# A Nanobody on the Helices and Chain Ends of a YkuS Family Protein

## The target surface and the starting design

The target was a YkuS family protein from Proteinivoraceae, and the chain shown may be one domain of it. The binder was a nanobody, a single antibody domain that meets its target mainly through three loops, CDR1, CDR2 and CDR3. Both chains are numbered sequentially from their first residue.

Target sequence: MRNIVAVEDGLTDVKQALENAGFKTVNLSQNVTNPVAVVVTGMDENFLGMQTVTNEVPVIDCRALTAEQVVEEVQRRIVH

Starting nanobody: EVQLVESGGGLVQAGGSLRLSCVASGIDISDDNLAWYRQPPGNERDWVATIYKENAHYADSVKGRFTVSRDNAKNTLYLQMNSLEPEDTATYYCWDYDNNIWGQGTLVTVSS

Folding the sequences together gives this model.
């Protein structure tokens, strides 16, 4: 499956929910190119700097979302 | 040739129901991550529903009214749409995430 979501380290429930929905997940700390979405627990300058190749890739801040809501937001935000 | 072909669209009164079909040819979609999207007139394409294995997810605007399903024997994805509202008027597309293939769309018009 080529639909990879990059997820901030430590978001185990979010990763499991995304896998159950048919996405593959990788840790954001890995050197991932061309994910379909990025999930973080906040937007700081370090993450924004790492997003120079992500102008077309949705970035979801999951702080106010359940793992299931993150899955739905990823589905909603993916552009095709 | 690989393609997805939607059908089942048409004109329906508010409160009515329609069932959309998306038939795949040239590929087997049995294990694929599949979705329905819709594009209202003059607007961007919006996600409607996704199905992967037994797991289905829905946009808030259609929860409780729409049901996505698949029939692997017929290589077909379905969208059952109940309690239709004028806001559901759109061209509906099926999409295979795994193969990055879109159908050509089927128009649904819901009249008040």
């Amino acid at each position: 499956m080529r639909n990879i979501v990059a997820v901030e380290d430590g978001l185990t429930d979010v990763k499991q929910a995304l896998e159950n929905a048919g996405f593959k997940t990788v840790n954001l700390s890995q050197n991932v190119t061309n994910p379909v979405a990025v999930v973080v627990t906040g937007m700081d300058e370090n993450f924004l700097g790492m997003q120079t190749v992500t102008n077309e890739v949705p970035v979801i801040d999951c702080r106010a979302l359940t793992a299931e809501q993150v899955v739905e937001e990823v589905q909603r935000r993916i552009v095709h | 040739e690989v393609q997805l072909v939607e059908s089942g669209g048409g004109l329906v009164q508010a409160g009515g129901s329609l069932r959309l079909s998306c038939v795949a040819s040239g590929i087997d979609i049995s294990d694929d991550n599949l979705a329905w999207y819709r594009q209202p007139p003059g607007n961007e394409r919006d996600w409607v529903a996704t199905i992967y294995k037994e797991n289905a997810h829905y946009a808030d605007s259609v929860k409780g009214r729409f049901t996505v399903s698949r029939d692997n024997a017929k290589n077909t994805l379905y969208l059952q749409m109940n309690s239709l509202e004028p806001e559901d008027t759109a061209t509906y597309y099926c999409w295979d995430y795994d193969n990055n293939i879109w159908g050509q769309g089927t128009l649904v018009t819901v009249s008040s």

The structures were modelled, and every verdict on binding came from a computed estimate of the interface, not from a measurement.

In the starting model, the nanobody sat across two helical stretches of the target, the turn after the first of them, and both chain ends. CDR2 covered the end of one helix: the binder's Tyr52 packed on the target's Asn20, Ala21 and Gly22, Asn55 hydrogen-bonded through its side chain to the backbone of Asn20, and His57 lay against Ala21, Val71 and Glu72 while hydrogen-bonding to Glu68. In CDR1, the side chain of Asn33 hydrogen-bonded to the backbone of Ala21. Thr50 and Tyr97 both reached the target's Gln75, and Trp95 and Trp102 rested on His80. From the framework, Trp47 packed on Glu72, Gln75 and Arg76. Lys63 formed a salt bridge with Glu72, although the binder's Asp60 placed a like charge close to that same glutamate.

## CDR2 and CDR1 over the end of the helix

The first mutant, Y52Q/N55W, replaced two neighbouring CDR2 residues and was disfavored by the calculation. Tyr52 had supplied an aromatic surface over Asn20, Ala21 and Gly22, and Asn55 a hydrogen bond to the backbone of Asn20. Neither new side chain could be placed reliably. Glutamine has no aromatic ring and tryptophan is much bulkier than asparagine, so both changes may have hurt, but the mutant could not separate them. The starting design remained the running best.

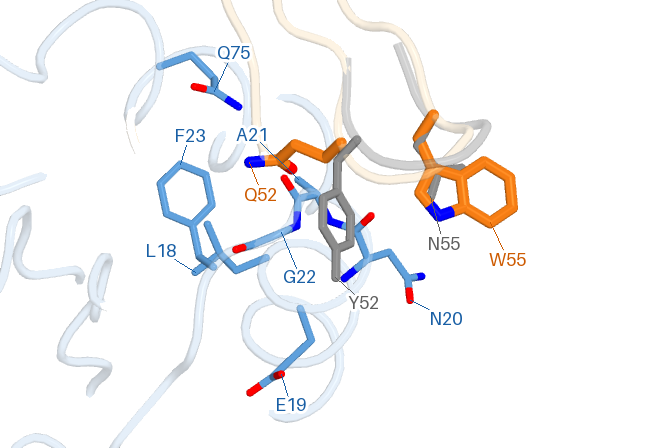
Y52Q/N55W near the target's Asn20, Ala21 and Gly22, with the old side chains in gray, the new ones in orange and the target's residues in blue. The close-ups each come from a single predicted structure, whose polar contacts are dashed; only those that persist from model to model count as bonds in the text.

N33Y, in CDR1, underperformed the starting design in silico. Asn33 had used its side chain to hydrogen-bond to the backbone of the target's Ala21, and the model did not settle on a dependable position for the tyrosine. A likely reason is size, since tyrosine is far larger than asparagine. Asn33 was kept.

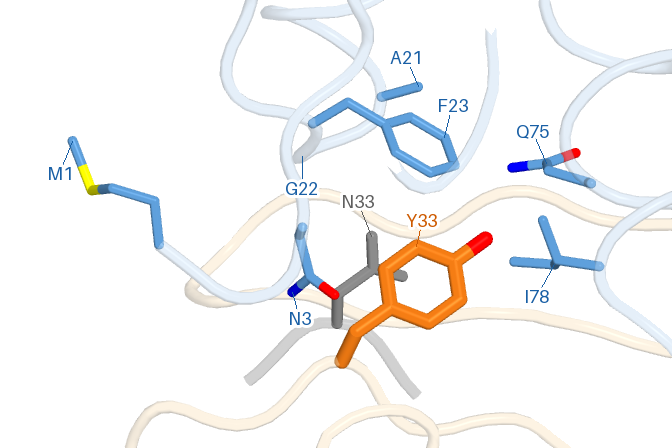
N33Y beside the target's Ala21, Gly22, Phe23 and Gln75.

## The tip of CDR3 by the target's first residues

With D98R, a CDR3 change that swapped a negative side chain for a positive one, the modelled interface deteriorated. Asp98 had made only slight contact with the target's Met1 and Arg2, and the arginine's position was uncertain. Placing a positive charge near Arg2 probably invited repulsion. The starting design stood.

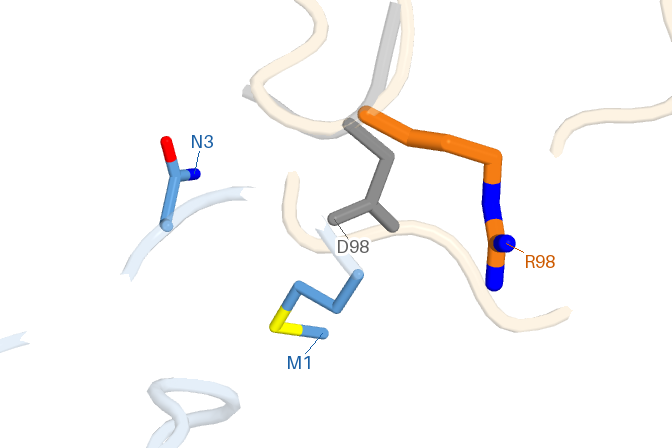
D98R near the target's Met1 and Asn3.

D98N tested the same site with a side chain of nearly the same size but no charge, and it too was disfavored by the calculation. The asparagine had no trustworthy placement either. Since shape was almost preserved, the lost negative charge near Arg2 is the simplest explanation, though the original contact was faint. Asp98 stayed.

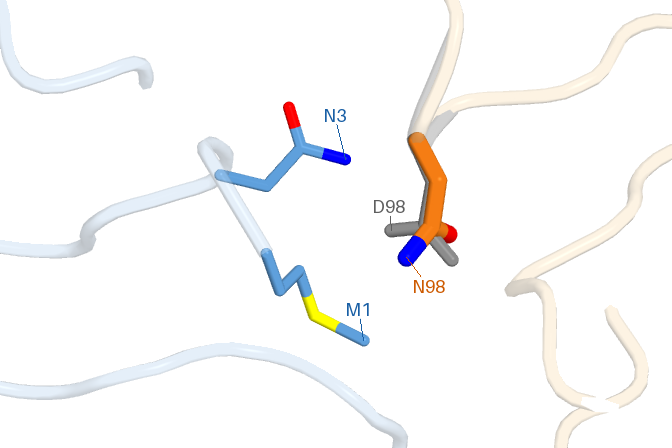
D98N near the target's Met1 and Asn3.

## Around Glu72, Gln75 and His80

Y58R/W95S joined a CDR2 change to a CDR3 change, and this mutant underperformed the running best in silico. Tyr58 had only grazed the target's Glu72, whereas Trp95 had packed on His80; neither replacement was positioned with confidence. Serine is too small to replace tryptophan's broad aromatic surface, which may account for part of the loss. An arginine near Glu72 might have been expected to help, but its own effect cannot be read from a double mutant. Both original residues were retained.

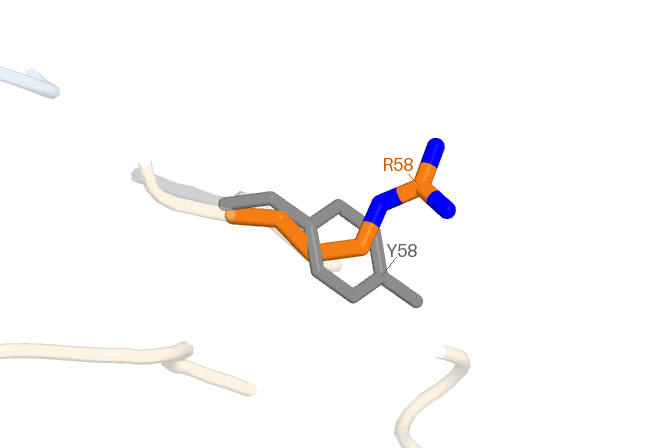
Y58R in CDR2, with no target residue close enough to be drawn.

In T50L, a CDR2 threonine became leucine, and the modelled interface deteriorated. Thr50 had both packed on the target's Gln75 and hydrogen-bonded to it. Leucine offers bulk but no hydrogen bond, a plausible cost beside a polar glutamine, and the model left its position unclear. Thr50 was kept.

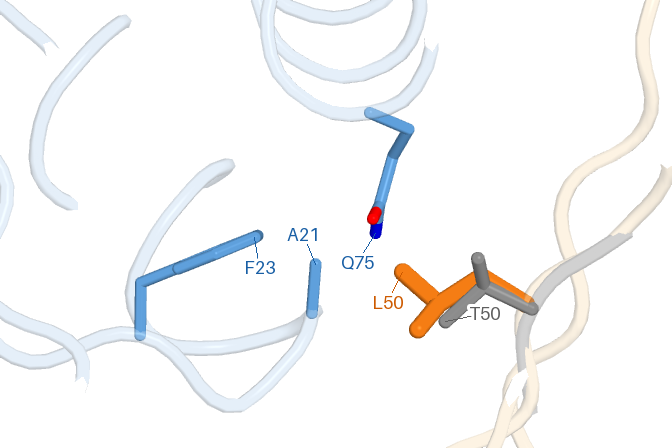
T50L facing the target's Gln75, with Ala21 and Phe23 nearby.

## CDR2 against Ala21 and Val71

H57Y put a larger aromatic side chain in CDR2, and it was favored by the calculation. His57 had packed on the target's Ala21, Val71 and Glu72 and hydrogen-bonded to Glu68. Tyr57 kept the packing on Ala21 and Val71 and added packing on Glu68, but gave up the hydrogen bond and the contact with Glu72. The gain may reflect a better match between the larger ring and the nonpolar pair Ala21 and Val71. H57Y became the running best.

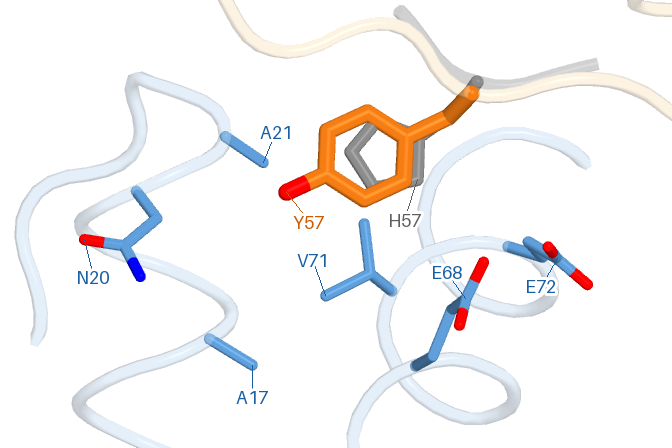
H57Y against the target's Ala21, Glu68, Val71 and Glu72.

## CDR1 and the turn from Ala21 to Phe23

N33Q/N99Y, built on H57Y, paired a CDR1 change with a CDR3 change and outperformed the running best in silico. Gln33 preserved the side-chain hydrogen bond to the backbone of the target's Ala21 and also packed on Gly22 and Phe23. Glutamine is one carbon longer than asparagine, which may have allowed the extra reach. Residue 99 had no steady target contact before or after, so the contacts do not show what Tyr99 contributed. Both changes were carried forward.

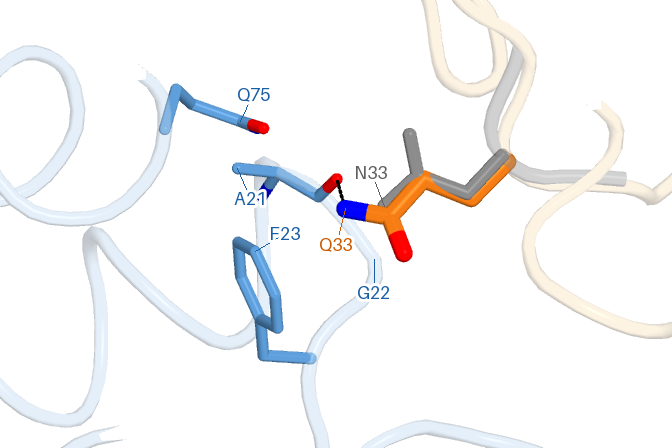
N33Q by the target's Ala21, Gly22 and Phe23.

Q33N then restored asparagine at position 33 while leaving Tyr99 in place, and the modelled interface deteriorated. Asn33 still hydrogen-bonded to the backbone of Ala21, but the packing on Gly22 and Phe23 disappeared. This isolated the value of Gln33 in the presence of Tyr99, and the shorter side chain is the likely cause. Gln33 stayed.

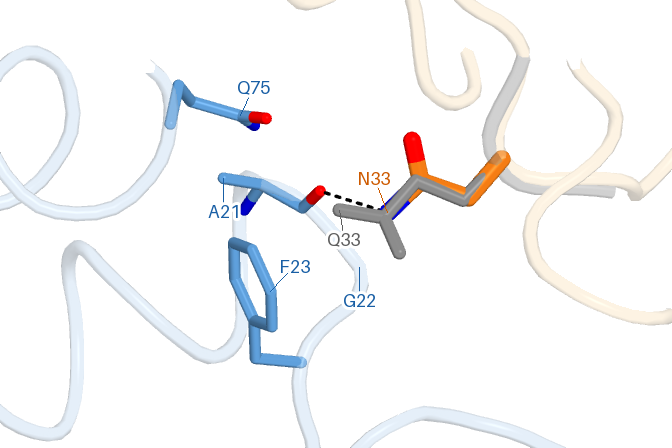
Q33N by the target's Ala21, Gly22 and Phe23.

## CDR3 beside Gln75 and the C-terminal end

Y97T exchanged a large CDR3 aromatic for a small polar residue, and the calculation favored it. Tyr97 had hydrogen-bonded to the target's Gln75 and packed on Ile78 and His80; Thr97 did no more than brush Met1 and Asn3. The gains lay elsewhere: the binder's Tyr37 hydrogen-bonded to the backbone of Gln75, and Trp95 packed on Ile78 and Val79, while Gln33 lost its contact with Gly22. The smaller residue may have made room for these neighbours. Y97T joined the running best.

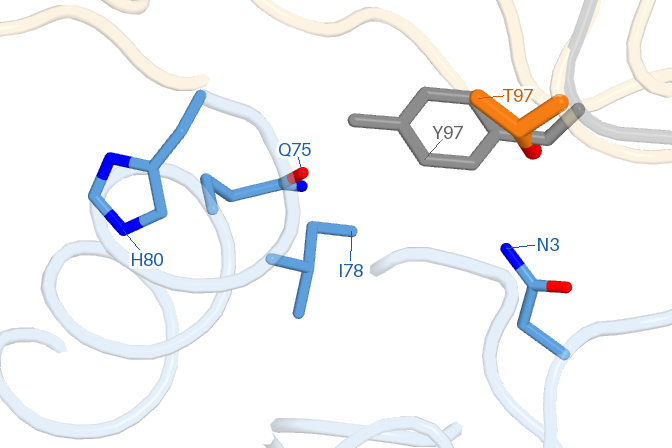
Y97T near the target's Asn3, Gln75, Ile78 and His80.

## CDR2 and CDR1 around Ala21

Y52F/N55I removed polar groups from two CDR2 positions, and this mutant fell far below the running best in silico. Tyr52 had by then been hydrogen-bonding to the target's Arg2 as well as packing on Ala21 and Gly22, and Asn55 still held the backbone of Asn20. Phenylalanine lacks tyrosine's hydroxyl and isoleucine's side chain cannot hydrogen-bond, so lost polar contacts are a reasonable explanation. The model placed neither residue firmly, and the pair leaves their shares unresolved. Tyr52 and Asn55 remained.

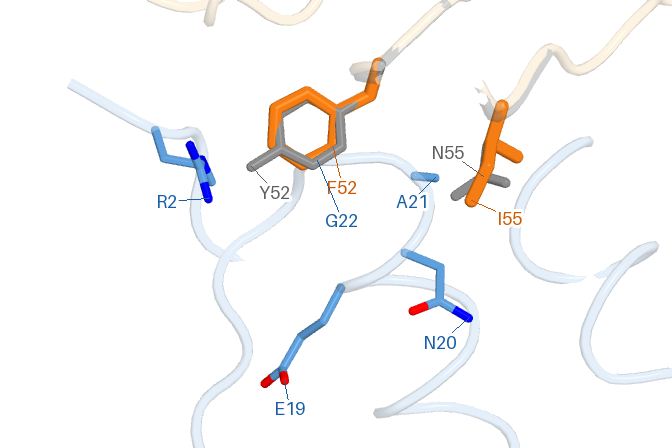
Y52F/N55I near the target's Arg2, Asn20, Ala21 and Gly22.

Q33I/Y57F changed CDR1 and CDR2 together and was strongly disfavored by the calculation. Gln33 had hydrogen-bonded to the backbone of Ala21 and packed on Phe23, and Tyr57 had packed on Ala21 and Val71. Isoleucine could not replace the side-chain hydrogen bond, which may explain part of the loss. Phenylalanine kept the ring without the hydroxyl, but no hydrogen bond from Tyr57 had been seen, so its effect remains open. Both new side chains were poorly defined, and the earlier pair was kept.

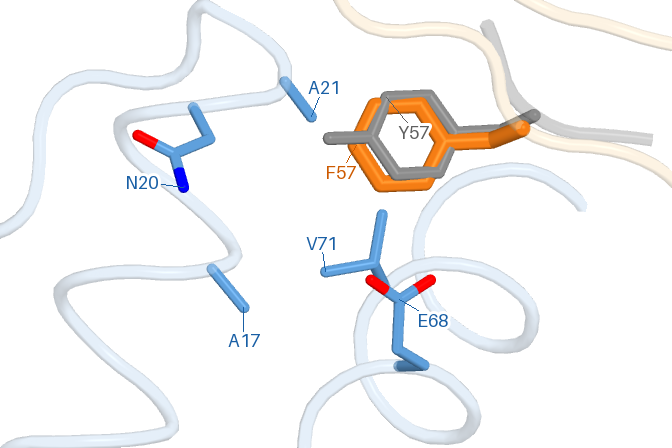
Y57F near the target's Ala21, Glu68 and Val71.

With Q33Y, the modelled interface deteriorated sharply. This placed tyrosine in CDR1 once more, now in place of the glutamine that held the backbone of Ala21 and packed on Phe23. Its position could not be assigned with confidence. As before, excess bulk is a plausible cause. Gln33 was retained.

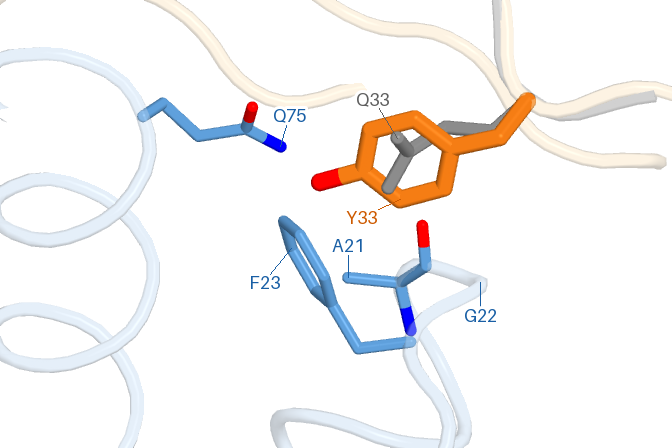
Q33Y by the target's Ala21, Gly22 and Phe23.

Q33N, repeated now that Thr97 was present, underperformed the running best in silico. Asparagine again kept the hydrogen bond to the backbone of Ala21 but lost the packing on Phe23, consistent with its shorter reach. Gln33 stayed in place.

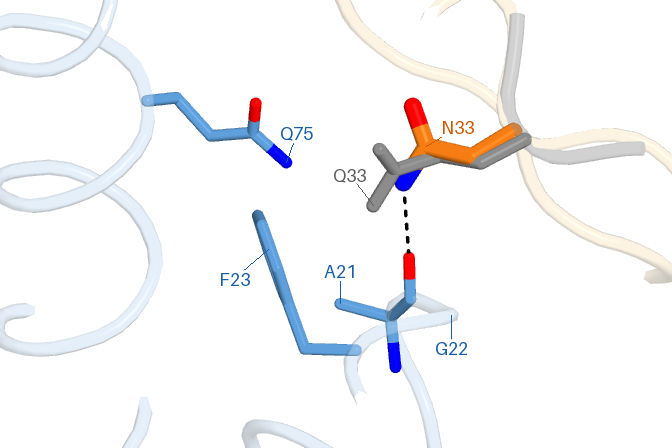
Q33N by the target's Ala21 and Phe23, with Thr97 present in the binder.

Y57L, a single CDR2 change, was heavily disfavored by the calculation. Tyr57 had packed on the target's Ala21 and Val71. Leucine is nonpolar but smaller and not aromatic, so the loss of the ring probably mattered; its modelled position was unreliable. Tyr57 was kept.

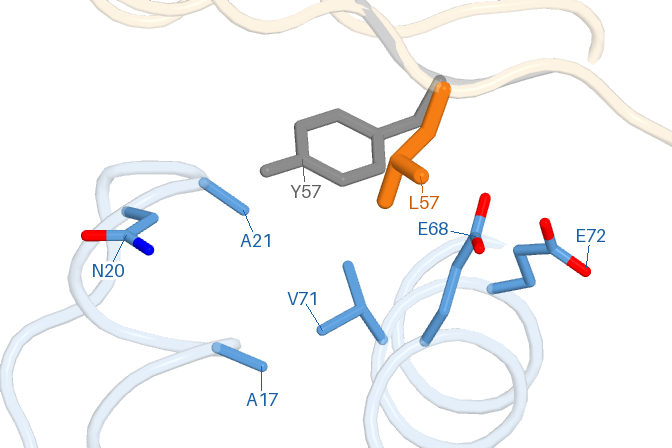
Y57L near the target's Ala21, Glu68, Val71 and Glu72.

## CDR1 on the side of Arg2

D31W replaced a small acidic CDR1 residue with a large aromatic one, and it ranked far below the running best in silico. Asp31 had made no steady contact with the target, and the tryptophan had no dependable placement. The contacts therefore do not explain the size of the drop. Asp31 stayed.

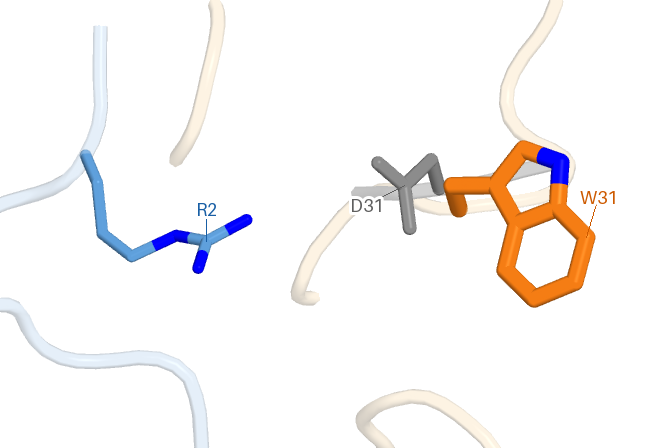
D31W near the target's Arg2.

## What this target wants from a binder

The overall best design was the one carrying N33Q/H57Y/Y97T/N99Y, predicted to be far better than the start, with moderate confidence in its modelled interface.

Final nanobody: EVQLVESGGGLVQAGGSLRLSCVASGIDISDDQLAWYRQPPGNERDWVATIYKENAYYADSVKGRFTVSRDNAKNTLYLQMNSLEPEDTATYYCWDTDYNIWGQGTLVTVSS

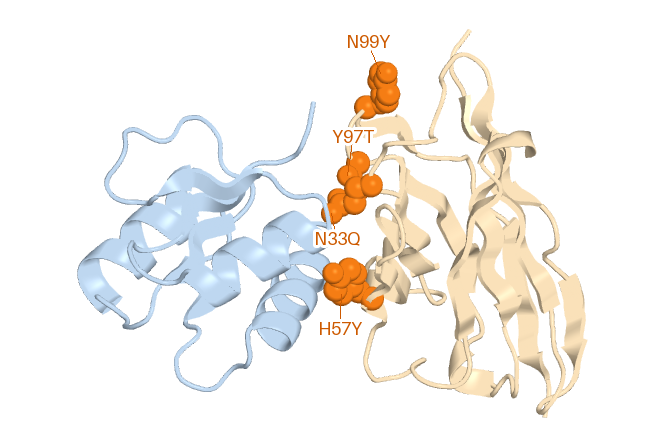
The whole final complex, with the target in pale blue, the binder in pale orange and the side chains that differ from the start as orange spheres.

The predictions favor a binder that combines side-chain hydrogen bonds with close packing around the target's Ala21. Position 33 needs a side chain that can hydrogen-bond to the Ala21 backbone and also reach Phe23. Glutamine did both; asparagine fell short and tyrosine did poorly, while isoleucine was tried only alongside another change. Position 57 favors tyrosine against Ala21 and Val71, over histidine and clearly over leucine. Phenylalanine there remains unresolved.

Tyr52 and Asn55 are best kept together, since both paired replacements lost, though neither residue was tested alone. Thr50 suits the polar Gln75 better than leucine does. At position 98, a negative charge near Arg2 is favored over a neutral or positive side chain.

Near the C-terminal end, threonine at position 97 was favored over tyrosine, in a model where Trp95 packed on Ile78 and Val79. Keeping Trp95 is prudent, although its replacement was tested only in a pair. Tyr99 came along with Gln33, and its own value is unknown. Asp31 should be left alone or changed cautiously: tryptophan was costly there for reasons the contacts do not reveal.

The general advice is to avoid oversized residues at position 33, and to avoid giving up hydrogen bonds for nonpolar bulk. A lost contact should also be weighed against what its neighbours gain, as Y97T showed.